User: The target is an interleukin-20-like protein: MISMNVNEIRASFTAIKETIQSKDERTDIRILHKSYSLQDTEPMDRCCFLCHLLRFYLATVFSHCKASSPRASRKVSSIANSFLSIRKDLRLCHEVSMCHCGEDVKHKCGQIQSQYEKMDVASAGLKALGELDILLDWMDKADKMEI

The starting minibinder is: DRRRRDRILRRARALARRLRKELQRAIESMNFSDDDDDDIGEEIRILWYFFQRLLDALRDGDDDDDPEVIEEILEELEKMYERFEELIREARRQ

Where do they meet?

Advisor: Binder helices 2 and 3 lie across a mostly helical target surface, with hydrophobic L58, F62 and L84, polar S77 and N81, and basic R55, R74, R87 and R91. All structures and binding effects here are computed, not measured.

User: What does F50→T + L54→M + L87→A do to the binder?

Advisor: F50 rests against target F62, S77 and A80, L54 meets R74, and L87 grazes R91. Predicted binding is far worse. M54 reaches target S77, but T50 only skims the surface and A87 loses contact, suggesting too little hydrophobic bulk.

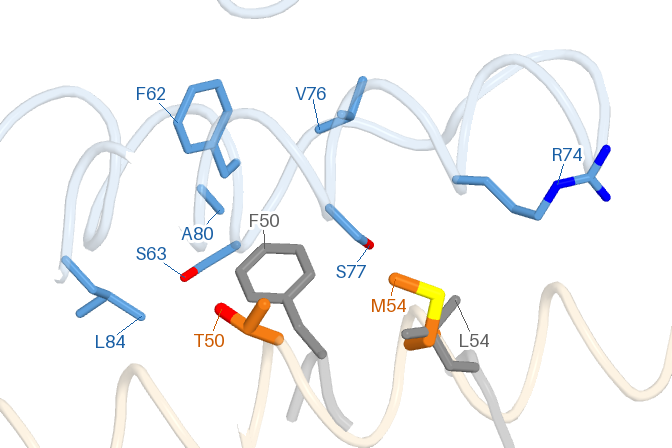
F50→T + L54→M near target F62, R74 and S77, with old side chains gray, new ones orange and target residues blue. Throughout, dashed lines are the polar contacts of just the one model drawn; the description keeps to bonds found in a majority of the models.

User: And Y49→L + K79→T + M80→L?

Advisor: Y49 hydrogen-bonds to target S63's backbone, K79 pairs with E8, and M80 touches S77 and N81. This design is predicted to bind worse. Packing against target S63 and N81 survives, so the lost hydrogen bond and salt bridge may matter.

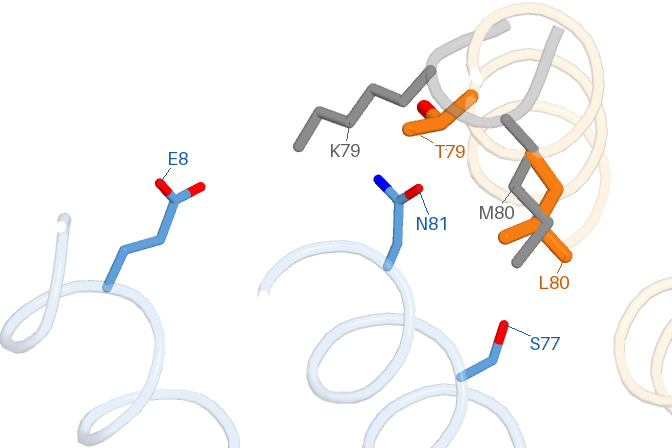
M80→L + K79→T near target E8, S77 and N81.

User: What about E42→Q + Y49→A + E86→N?

Advisor: These residues contact target R55, S63 and K88, respectively. Binding is expected to be far worse. No reliable pose emerges, so contacts cannot explain why.

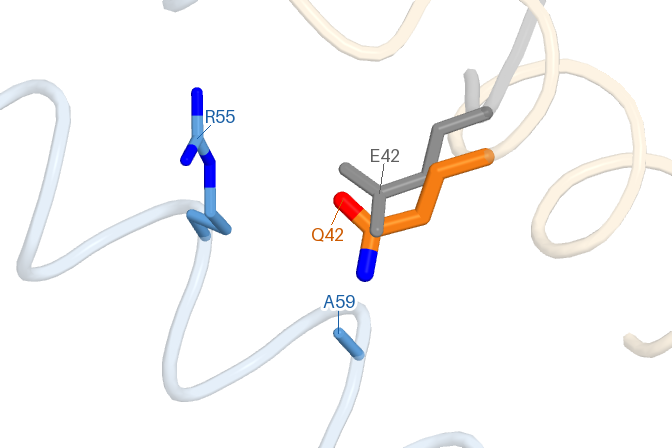
E42→Q near target R55 and A59.

User: How does I46→L + K79→R + M80→L + R83→H fare?

Advisor: I46 touches target L58 and A59, K79 meets E8, M80 meets S77 and N81, and R83 hydrogen-bonds to N81. The design is predicted to bind better and becomes the parent, the basis for further replacements. L46 keeps the same partners, L80 retains target N81, R79 hydrogen-bonds to S78 and S82, and H83 bonds to both N81's backbone and side chain. This richer polar network plausibly helps, though no replacement is isolated.

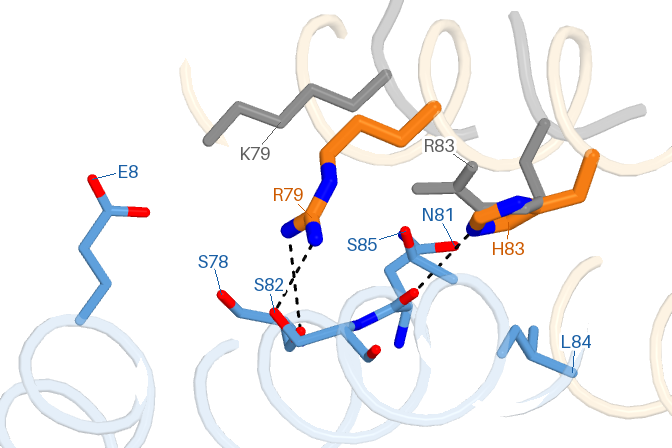
R83→H + K79→R near target S78, N81 and S82.

User: What follows from E43→S + R53→Q + E72→R?

Advisor: E43 pairs with target R87 and R91, R53 hydrogen-bonds to F62 and S73, and E72 pairs with R74 and K75. Predicted binding is much worse than the parent's. S43 and Q53 hardly reach the target, while R72 sits near its K75, probably turning attraction into repulsion.

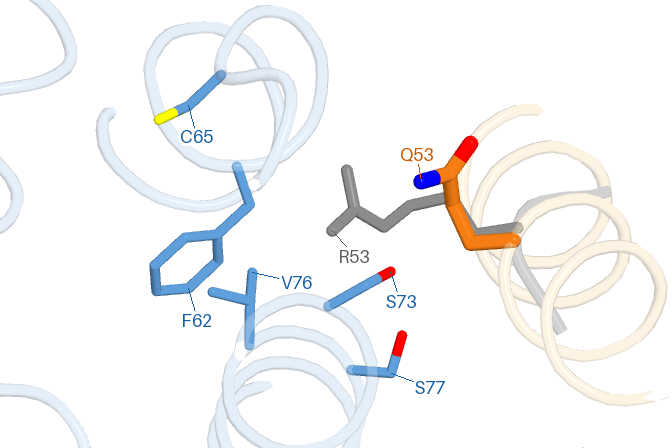
R53→Q near target F62, S73 and V76.

User: And E42→D + Y49→A + E72→D?

Advisor: E42 pairs with target R55, Y49 bonds to S63, and E72 pairs with R74 and K75. The prediction is far worse binding. D42 keeps its salt bridge, but A49 and D72 lose steady contact, presumably because they are too short.

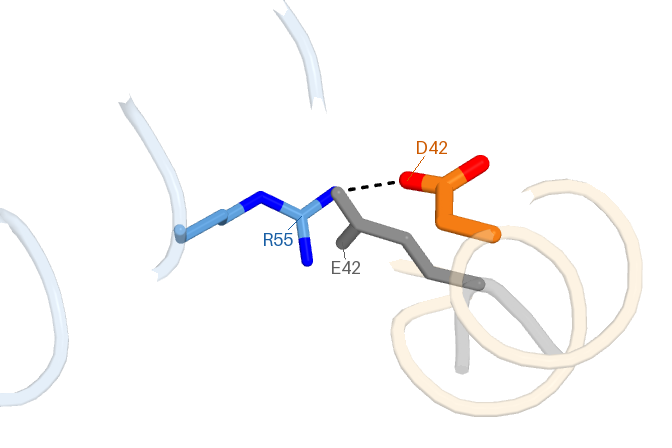
E42→D beside target R55.

User: What about E42→L + E43→D + E76→D + R79→D?

Advisor: E42 and E43 pair with target arginines, while E76 and R79 hydrogen-bond around S78, N81 and S82. This is predicted to bind far worse. In a shifted pose, D43 keeps its salt bridges, but L42 cannot form one, and D76 and D79 make only glancing contact. Those polar losses are a likely cause.

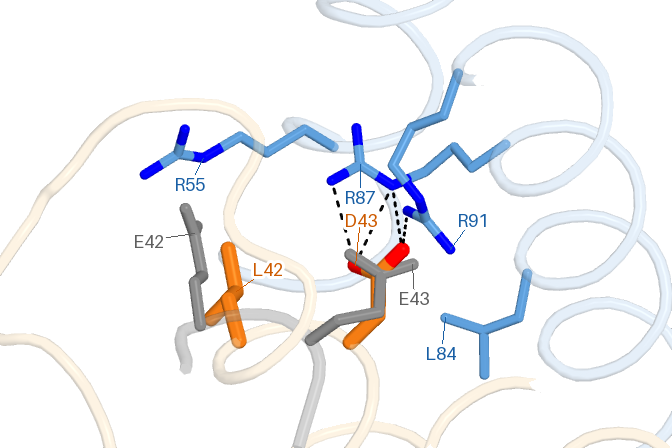
E43→D + E42→L near target R55, R87 and R91.

User: How about E43→R + L46→I + L80→F?

Advisor: E43 pairs with target R87 and R91, L46 touches L58 and A59, and L80 meets N81. Modelled binding is worse. I46 keeps the same partners and F80 adds packing, but R43 brings positive charge near target R91, which may outweigh that addition.

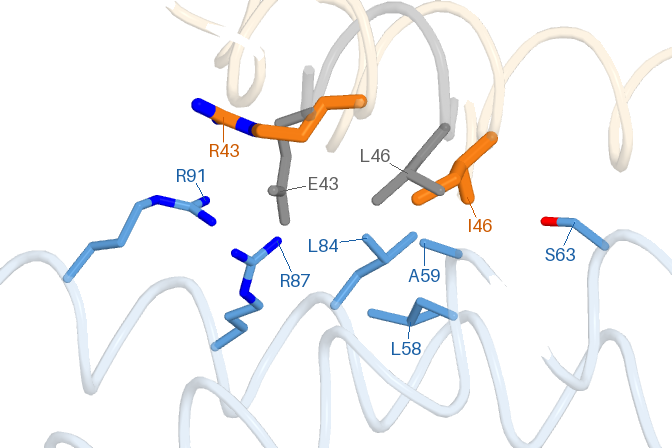
L46→I + E43→R near target L58, A59 and R91.

User: And L46→V + E72→Y + E76→R + E86→M?

Advisor: L46 touches target L58 and A59, E72 pairs with R74 and K75, E76 bonds to S78 and N81, and E86 meets K88. Far worse binding is predicted. There is no dependable pose to interpret, though removing acids opposite a basic surface could contribute.

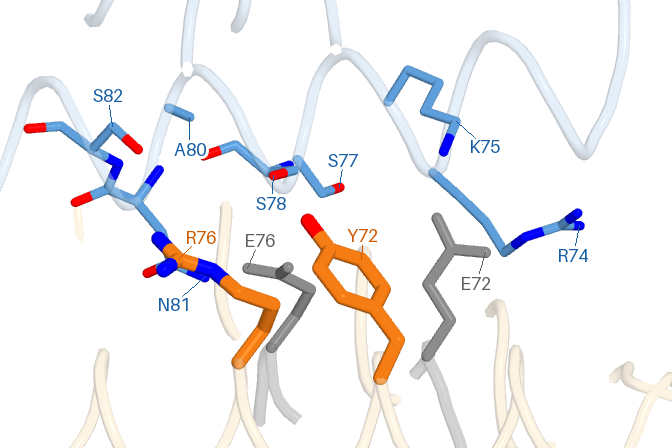
E76→R + E72→Y, laid onto the parent's pose, near target R74, K75 and S78.

User: What does R53→N + E72→A + L87→N do?

Advisor: R53 bonds to target F62 and S73, E72 pairs with R74 and K75, and L87 grazes R91. The design is expected to bind much worse. Its placement is uncertain, so lost reach and charge are only a possible explanation.

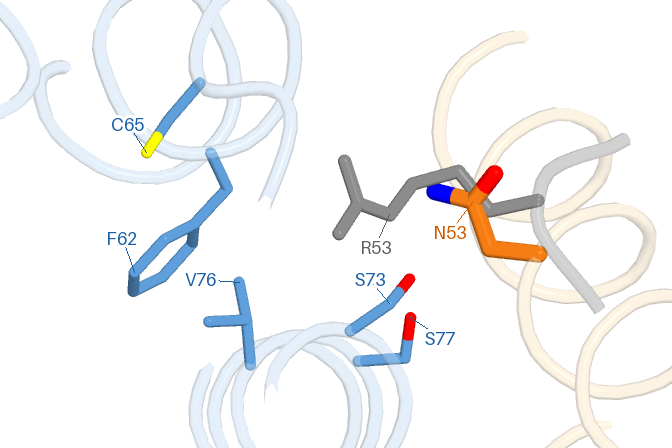
R53→N near target F62, S73 and V76.

User: What about L54→N + L87→I + E90→W?

Advisor: The leucines brush target S77 and R91, and E90 forms a salt bridge with R91. Computed binding is far worse. The light contacts persist, while W90 lies against target R91 and hydrogen-bonds to E95. Losing the charge pair may hurt, or polar N54 may unsettle the binder's own packing.

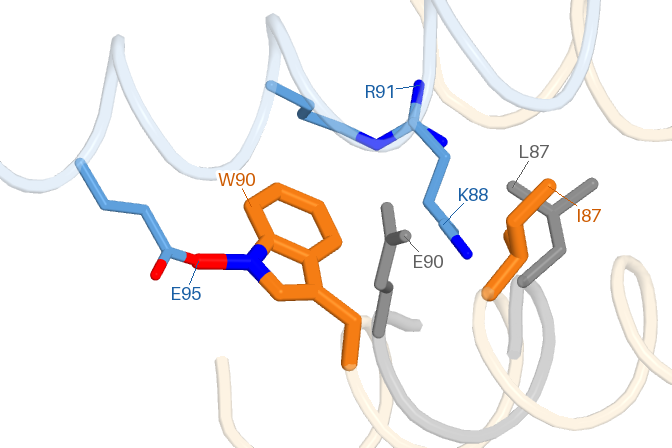
E90→W + L87→I near target K88, R91 and E95.

User: And L46→F + R79→K + L80→Y + Q94→R?

Advisor: L46 touches target L58 and A59, R79 bonds to S78 and S82, L80 meets N81, and Q94 has no steady partner. This design is predicted to bind far worse. Both aromatics add contacts, but K79 turns to target E8 and R94 approaches R91. Crowding, lost hydrogen bonds or repulsion could each be responsible.

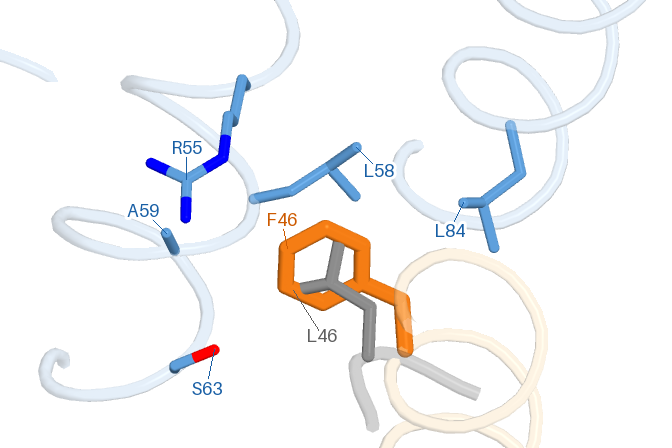
L46→F near target R55, L58, A59 and L84.

User: How does R45→A + F50→Q + H83→F fare?

Advisor: R45 has no steady partner, F50 touches target L58, F62 and A80, and H83 bonds to N81. Worse binding is predicted. A45 stays clear, Q50 hydrogen-bonds to target S77 and N81, and F83 packs without hydrogen bonds. The site may prefer the parent's arrangement of nonpolar and polar groups.

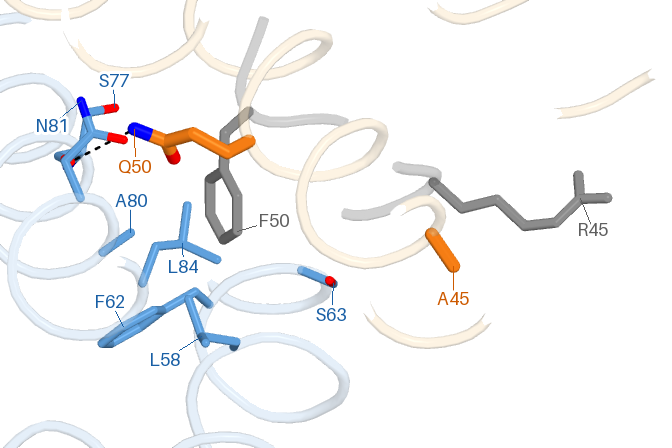
F50→Q + R45→A near target F62, S77 and N81.

User: What about E43→T + R53→I + I73→V?

Advisor: E43 pairs with target R87 and R91, R53 bonds to F62 and S73, and I73 leans on R74. Binding is modelled as far worse. The pose moves, with T43 hydrogen-bonding to target R87, I53 touching S73 and R74, and V73 grazing R74. The missing salt bridges and arginine hydrogen bonds probably contribute.

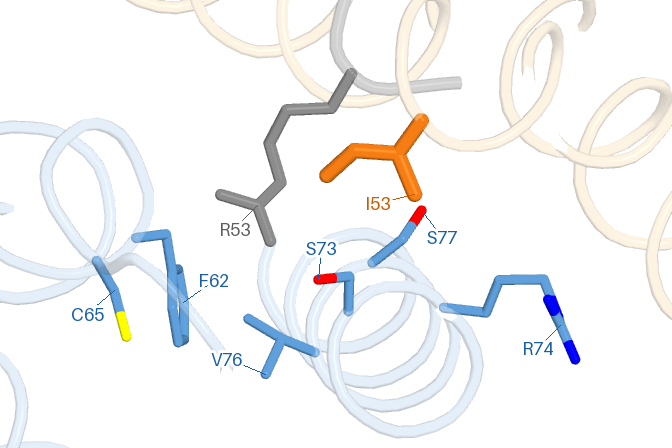
R53→I near target F62, S73 and R74.

User: And E42→D + A57→N + E76→N?

Advisor: E42 pairs with target R55, A57 has no steady partner, and E76 bonds to S78 and N81. Predicted to bind better, this design becomes the parent. D42 pairs with both target R55 and R87, N57 hydrogen-bonds to S73 and S77, and N76 still bonds to N81. Together the gains seem to outweigh losing binder Y49's hydrogen bond. Binder F50 also trades target L58 and F62 for S77 and N81.

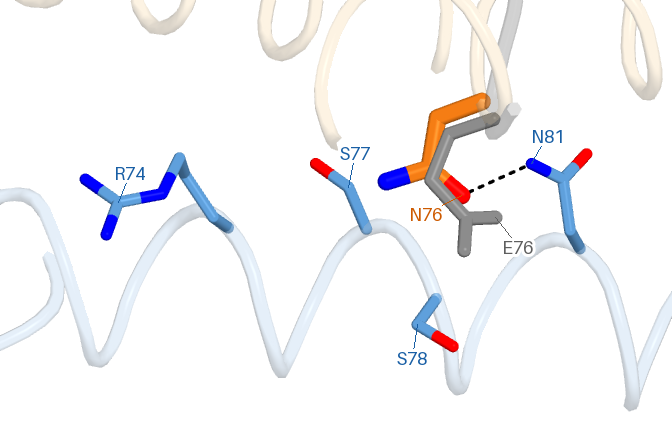
E76→N near target S77, S78 and N81.

User: What does D60→E + V69→T + R93→M do?

Advisor: D60 touches target P70, V69 meets R74, and R93 has no steady partner. Predicted binding is about the same, so the parent stays. E60 brushes target P70 and S73, T69 retains R74, and M93 stays clear, suggesting tolerant positions.

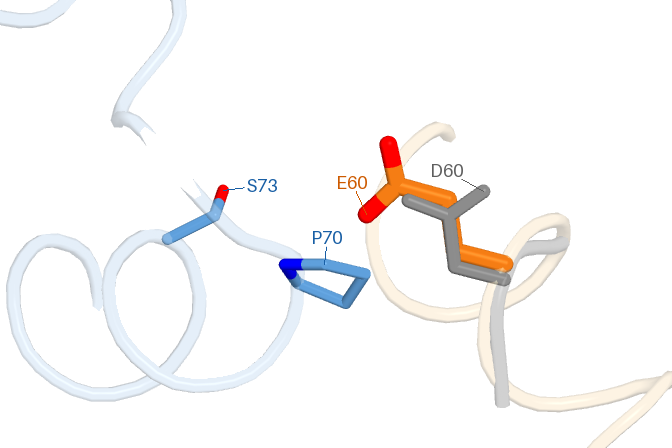
D60→E near target P70 and S73.

User: How about D39→L + D60→M + R79→N + L80→N?

Advisor: D39 touches target C99, D60 meets P70, R79 bonds to S82, and L80 grazes N81 and L84. This is expected to bind worse. M60 and N80 keep similar contacts, while L39 and N79 disengage, which may explain the decline.

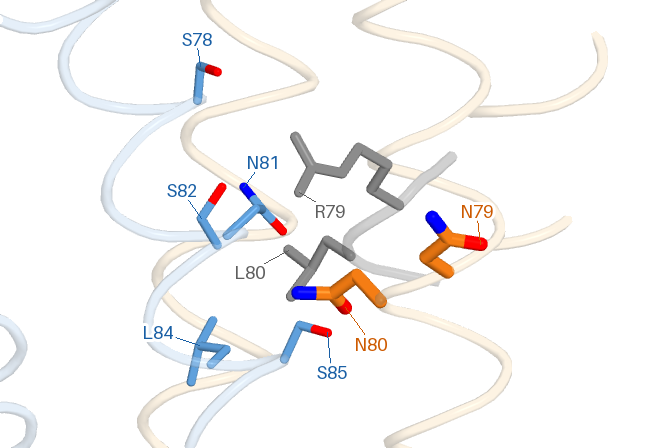
R79→N + L80→N near target N81, S82 and L84.

User: And D39→E + F50→W + E72→D + E90→L?

Advisor: D39 touches target C99, F50 covers S77, A80, N81 and L84, E72 pairs with R74 and K75, and E90 with R91. The prediction is worse binding. W50 spreads further and hydrogen-bonds to target L58's backbone, but E39, D72 and L90 lose contact. The larger ring apparently cannot offset the missing salt bridges.

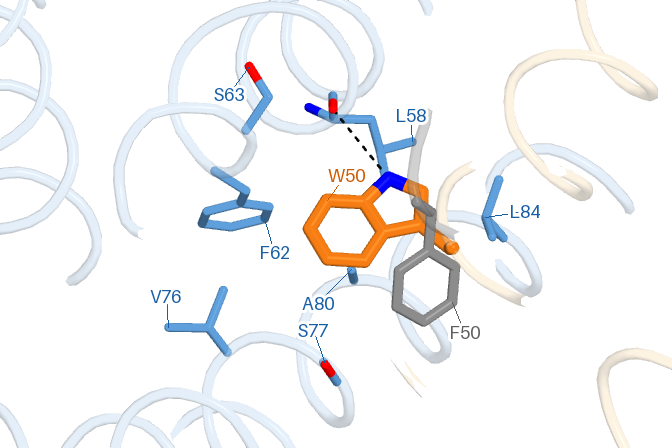
F50→W near target L58, F62, A80 and L84.

User: Which design comes out best overall?

Advisor: The last parent, predicted to bind far better than the start, carries E42→D + I46→L + A57→N + E76→N + K79→R + M80→L + R83→H: DRRRRDRILRRARALARRLRKELQRAIESMNFSDDDDDDIGDEIRLLWYFFQRLLDNLRDGDDDDDPEVIEEILENLERLYEHFEELIREARRQ

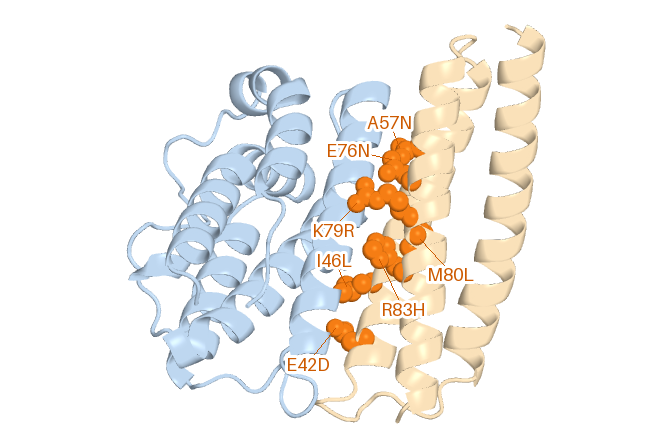
The final complex, with the target pale blue, the binder pale orange and side chains that differ from the start as orange spheres.

User: What does this target want from a binder?

Advisor: The predictions favor acids at binder positions 42, 43, 72 and 90, facing target R55, R87, R91, R74 and K75. Aspartate can serve at 42, whereas 72 seems to need glutamate's reach. They favor hydrophobic binder L46 and F50 in the middle, with hydrogen bonds from R53 and N57 around target S73, and from N76, R79 and H83 around target N81 and S82.

They disfavor positive charge beside the target's basic residues, smaller polar side chains at binder position 50, and shortening R53. Extra aromatic contacts do not rescue designs that give up polar ones. Since the replacements come in groups, each single-position preference remains an inference.